# Side-chain changes in a minibinder for a DUF4406 protein

The target is a DUF4406 domain-containing protein from Eubacteriales.

Target sequence: MRVYIAGKITGDPAYKEKFRDAEEALAAIGHETINPACLSLPASCTWHDYMAITLKMLELAEVVCLLPEWKESPGACVEYGYAVAKGKEVVHARHILPEYALNAEAAACPPP

Starting binder: GDEYFDELIDAFQKFLEARQKAKEKGIELSEEEEALRDRVGRYLAKVILDSSAIDEDEAAAEIDELNAAIDKLKAAQ

Here is the predicted structure of the unmutated complex.
Amino acid sequence: MRVYIAGKITGDPAYKEKFRDAEEALAAIGHETINPACLSLPASCTWHDYMAITLKMLELAEVVCLLPEWKESPGACVEYGYAVAKGKEVVHARHILPEYALNAEAAACPPP
Amino acid sequence: GDEYFDELIDAFQKFLEARQKAKEKGIELSEEEEALRDRVGRYLAKVILDSSAIDEDEAAAEIDELNAAIDKLKAAQ
């Protein structure tokens, strides 16, 4: 399925790596990915400009995969609200990606 | 118009920051705060995709609710 990756970008210096890791994990289980972290826009573009583009990218997806810190991100929260309003399937990376399940503080909260 | 959009984004970001700080202190976040996050997110998506959709009264009401939620979260800490 086509899966859009939503997560924290602004204020996270490691965001490109996090999005790339999720993209690789989703591809490994047979999905096509839409990765907004790959956008390269001029510095004069506003947050509104980026969001207008990423919401259109999200429209192309059947599924939205939420990275763990998504609730900290205004952009990801907007994308979540849009995805729900459009009836898209929403999944959480820590529930569907093995790497995230193992890294989601598994020692403190082991999987069932 | 666009001044309301910028103010709404600023309030939303501050609300999310206040929620995160409350969560880090072990304060349980309410269903009202989750519903507010989701409603404002949907409203912002609508306005981002169609700038003519912004309604000054509606935007002002959302900003007021966000600010009230921020104050409540800070008071709980």

All structures and outcomes described here are computed predictions, not laboratory measurements.

## The face of binder helix 2

Trial 1 makes L44->Y and I48->Y in the starting binder, the initial reference, and is expected to reduce affinity greatly. Y44 gains target W47 and a hydrogen bond to H48, but Y48 loses target W47, H48 and M51, keeping only A52 and L55. The rings may be too bulky for this patch.

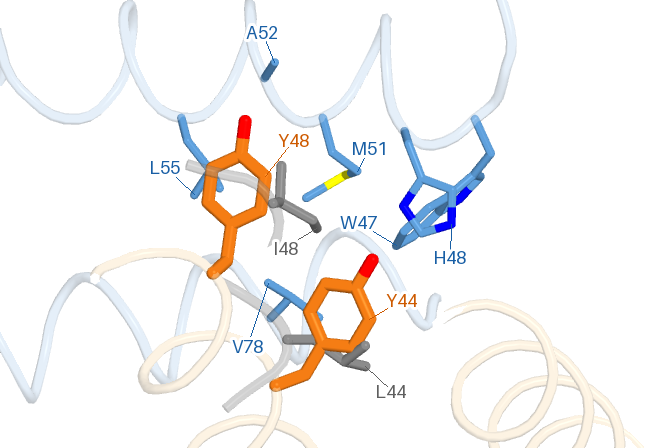
L44->Y and I48->Y, with old side chains gray, new ones orange, and target residues including W47, H48 and L55 blue. Each close-up shows one of several predicted models, with close polar atoms joined by dashes; a bond that most other predictions lack is treated as absent in the text.

Trial 2, G41->E with A45->L, is also expected to reduce affinity sharply. Binder G41 only grazes target C77, V78 and G81, whereas glutamate presses against C77. Position 45 trades target L55 for V78. Small residues may be what lets the helices sit close.

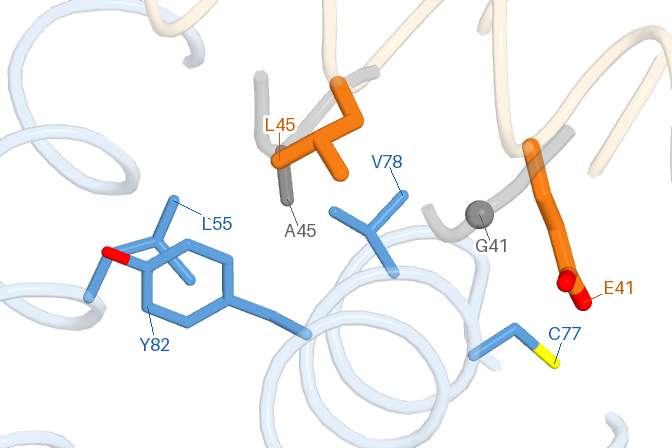
G41->E and A45->L beside target L55, C77, V78 and Y82.

## Around target K71, C77 and Y82

Trial 3 pairs L16->F in helix 1 with L49->I in helix 2, leaving predicted affinity about the same. F16 adds target E72 and S73 to its contacts with P74 and C77, and binder K23 forms a salt bridge with target E72. I49 loses target K56, and other helix 1 contacts disappear, perhaps offsetting the gains. Neither change is kept.

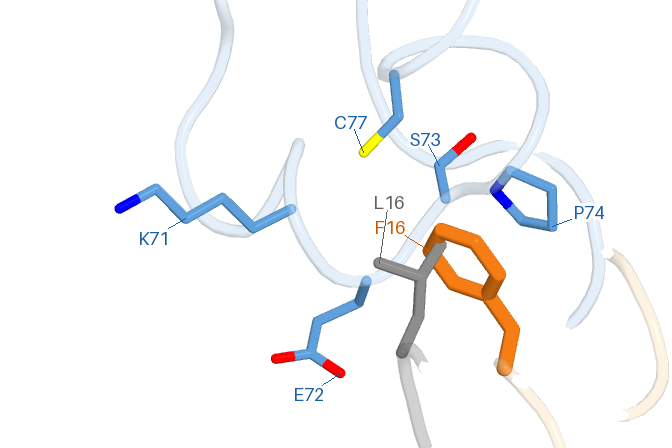
L16->F beside target E72, S73, P74 and C77.

In trial 4, Q20->N and R37->E are expected to reduce affinity substantially. Reversing the charge at 37 removes a possible repulsion from target K71, but E37 only brushes K71 and C77, and the shorter N20 leaves target E72. Side-chain reach may matter more than charge here.

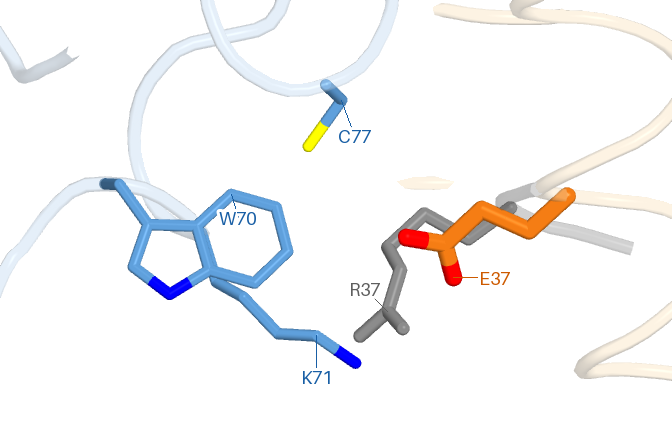
R37->E near target W70, K71 and C77.

Trial 5 combines R37->P with A45->L, and a large reduction in affinity is expected. P37 has no consistent target contact, and proline tends to disrupt helices. L45 gains target V78, but other helix 2 residues lose contacts with target L55, Y80 and G81, suggesting a poorly seated helix.

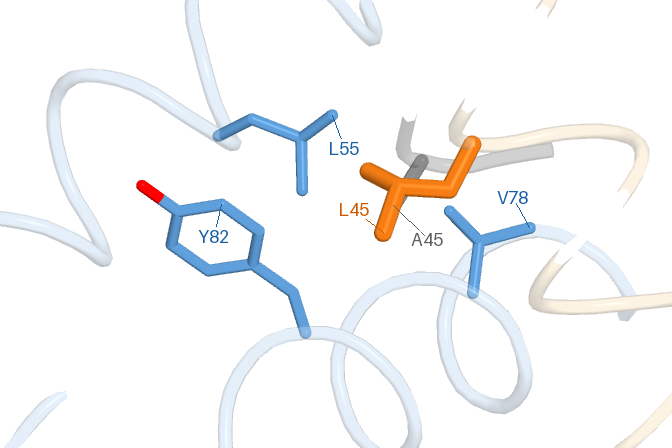
A45->L among target L55, V78 and Y82.

Trial 6, D38->Y plus A45->F, is expected to reduce affinity severely. In the reference, D38 rests on target Y80 and A45 on target L55 and Y82. The variant cannot be placed reliably, so crowding at 45 is only an inference, though it fits both leucine trials.

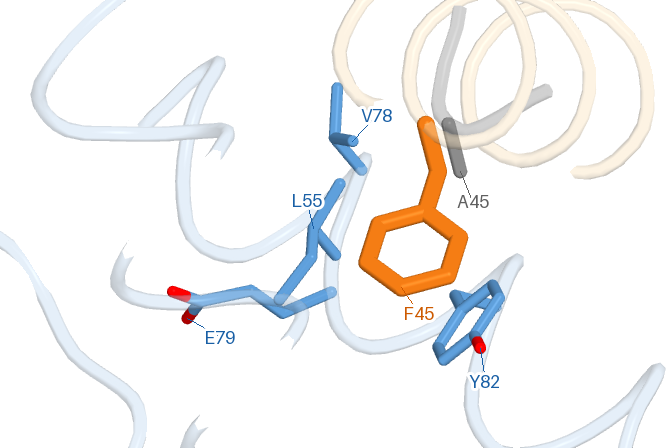
A45->F overlaid on the reference pose, with target L55, V78 and Y82.

## The edges near target H48 and A85

With F5->Q and L49->F, trial 7 is expected to reduce affinity markedly. Binder F5 lies against target W47 and H48, whereas glutamine offers just a hydrogen bond to H48. F49 keeps target L55 and Y82 but loses K56. Either loss of packing could be responsible.

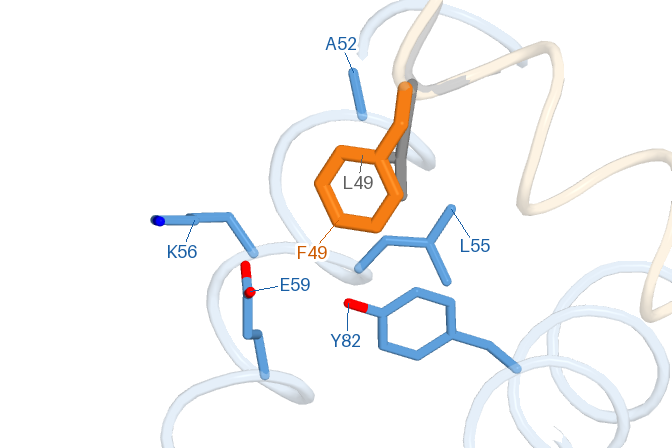
L49->F beside target L55, K56 and Y82.

Trial 8 introduces Q13->N and R42->A, with little expected effect on affinity. N13 still meets target P74, while A42 keeps target G81 and gives up A85. The long arginine appears dispensable, but the reference stays unchanged.

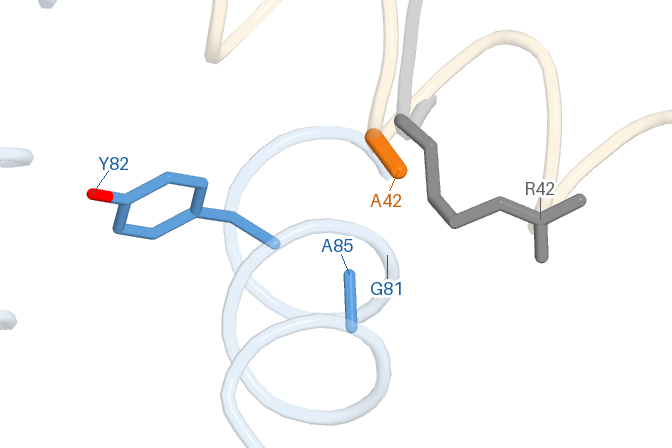
R42->A near target G81, Y82 and A85.

## Along the target helix from P74 to Y82

Trial 9 makes R37->F and G41->F, which are expected to reduce affinity greatly. No dependable binding arrangement emerges. Both original residues lie by target C77, where there may be no room for rigid rings.

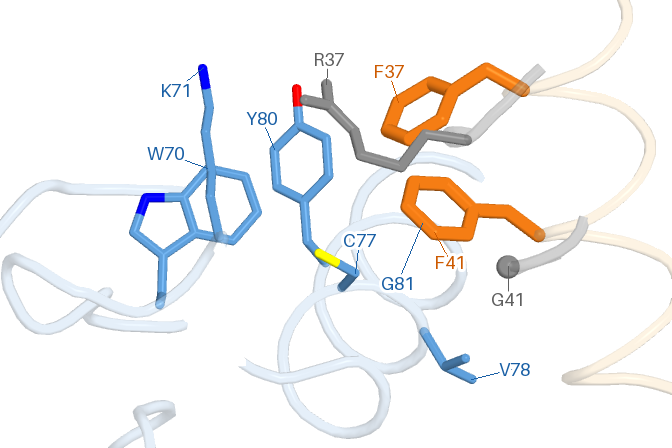
R37->F and G41->F with target W70, C77, V78 and G81.

For F12->W and G41->L in trial 10, expected affinity falls steeply. Binder F12 normally covers target P74 and C77, but the variant's placement is uncertain. Filling the space at 41 is again a plausible cause, although the larger tryptophan may contribute.

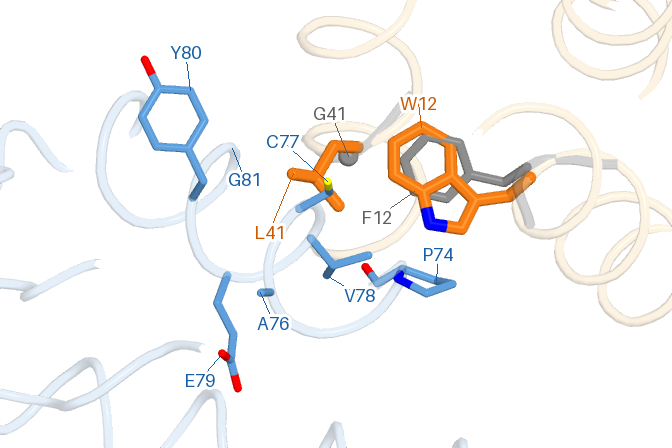
F12->W and G41->L overlaid on the reference pose, with target P74, C77, V78 and G81.

Trial 11, L16->Y with G41->Y, is likewise expected to reduce affinity sharply. Both sites face target C77 in the reference, and the new contacts cannot be assigned with confidence. Since position 16 accepts a ring in trial 3, suspicion falls more on Y41.

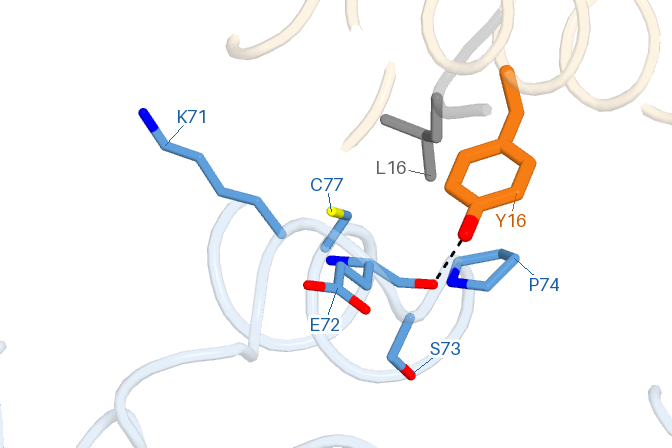
L16->Y near target E72, P74 and C77.

Trial 12 joins L16->I to L49->F and is expected to reduce affinity. I16 adds target E72, and F49 retains the leucine's partners, yet binder F5 and I48 both lose target W47. The cost may therefore arise away from the changed residues.

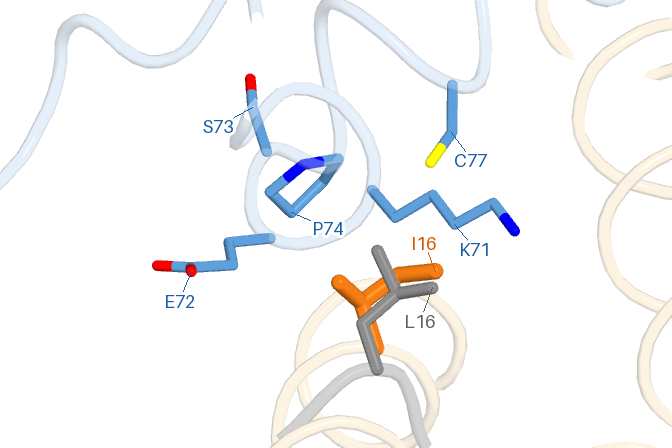
L16->I beside target E72, P74 and C77.

## Target W47 and V78, and the binder's periphery

In trial 13, Q20->K and L44->P are expected to reduce affinity heavily. Position 20 moves from target E72 to K71, bringing two lysines together. P44 still touches target V78, but proline lacks the backbone hydrogen-bond donor a helix uses and may distort helix 2. Binder F12 also loses target P74.

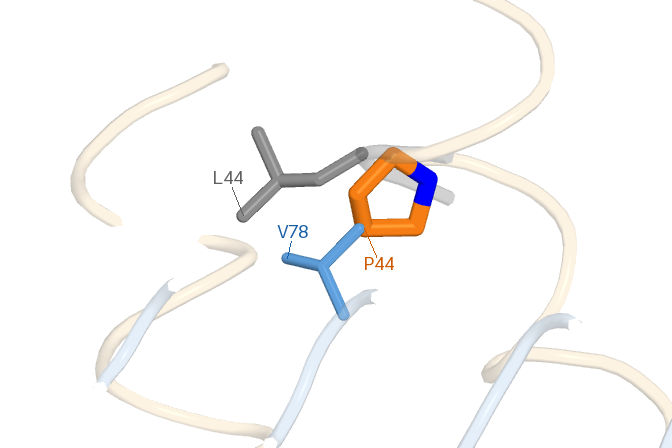
L44->P against target V78.

Trial 14 makes I9->V and L44->I, which are expected to enhance affinity. V9 stays on target W47, and I44 reaches that ring while keeping target V78, although binder F5 loses it. These branched aliphatic residues may fit the hydrophobic surface more snugly. This design becomes the reference.

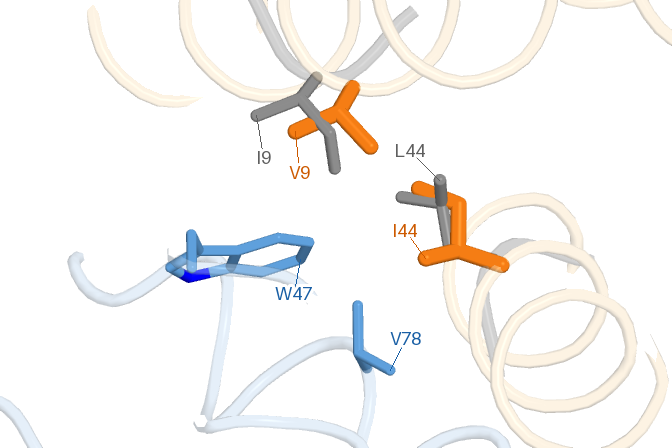
I9->V and L44->I with target W47 and V78.

Trial 15, G1->S at the binder's N terminus with K23->E in helix 1, is expected to enhance affinity further. Neither position consistently touches the target before or after, so contacts do not explain the gain. Both changes carry into the reference.

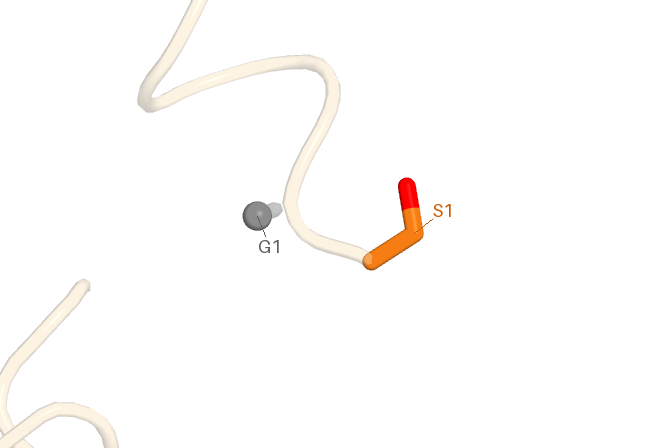
G1->S with the earlier binder overlaid on the new pose and no target residue close enough to draw.

Trial 16 applies G41->D and I44->F, and predicted affinity drops greatly. In the current reference, G41 skims target C77 and V78, and I44 contacts only V78. The variant has no trustworthy pose. Added charge and bulk may both be unwelcome on this largely nonpolar surface.

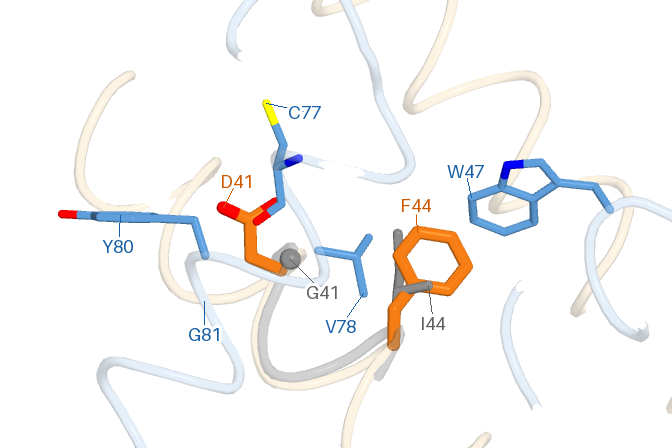
G41->D and I44->F near target W47, C77, V78 and G81.

## Contacts with target P74 and G81

F12->A and Q13->D, in trial 17, are expected to reduce affinity drastically. Both positions leave target P74 for Y80 as the binder shifts, A12 making only glancing contact and D13 a backbone hydrogen bond. Binder R37 loses target W70 and C77. The F12 ring may anchor the pose, though its effect is not isolated.

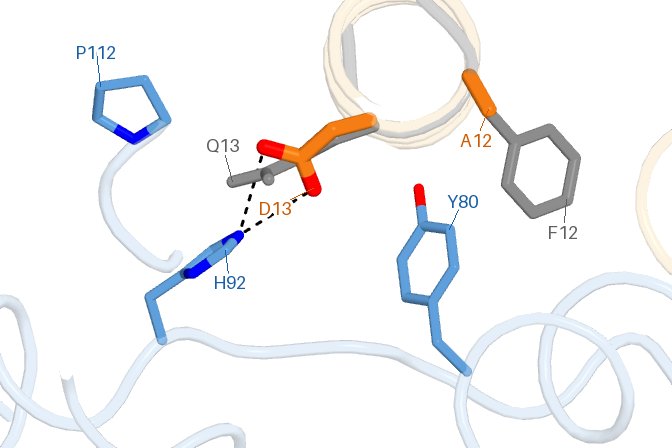
F12->A and Q13->D with the earlier binder overlaid on the new pose, near target Y80, H92 and P112.

Trial 18 combines Q13->E with R42->A and is expected to enhance affinity. E13 keeps target P74, A42 keeps target G81 but loses A85, and binder F12 loses target P74, so contacts offer no clear explanation. Trial 8 shares R42->A, which hints at a role for glutamate, but it starts from a different reference. Both changes are kept.

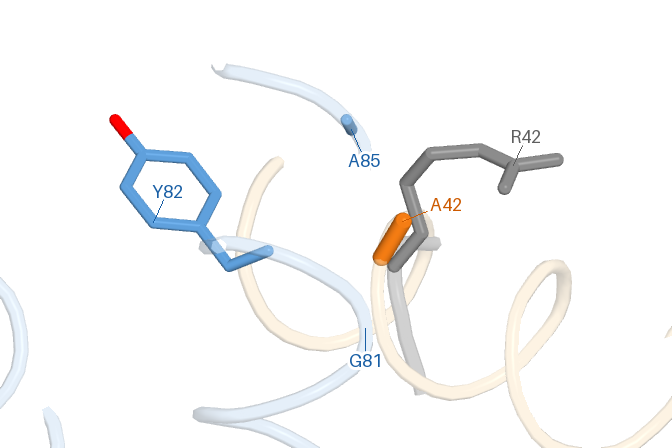
R42->A beside target G81, Y82 and A85.

## The whole interface

The best design carries G1->S, I9->V, Q13->E, K23->E, R42->A and L44->I. Together they are expected to enhance affinity greatly over the start, and the interface is modelled with confidence.

Final binder: SDEYFDELVDAFEKFLEARQKAEEKGIELSEEEEALRDRVGAYIAKVILDSSAIDEDEAAAEIDELNAAIDKLKAAQ

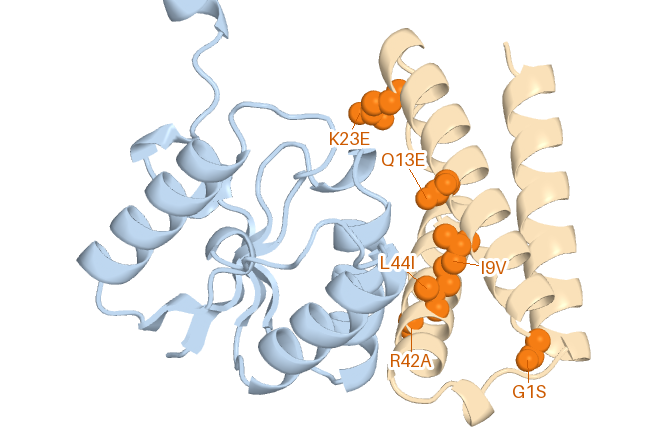
The final complex, with the target pale blue, the binder pale orange and side chains that differ from the start as orange spheres.

The predictions favor a close-fitting hydrophobic face on helix 2. Binder I48 spans target W47, H48, M51, A52 and L55, I44 meets target V78, and A45 and L49 share target L55 and Y82. Aliphatic side chains suit 44, 48 and 49, with glycine at 41 and alanine at 45. Long R37 reaches target W70 and C77 despite the like charge of K71, while alanine suffices at 42.

On helix 1, the predictions favor aromatic F5 against target H48 and F12 against target C77 and V78, hydrophobic residues at 9 and 16, and glutamate at 13 and 23. They argue against enlarging binder positions 41 or 45, putting rings at 44, 48 or 49, shortening R37, or introducing proline into helix 2. Because every trial pairs two changes, these single-position preferences remain inferences.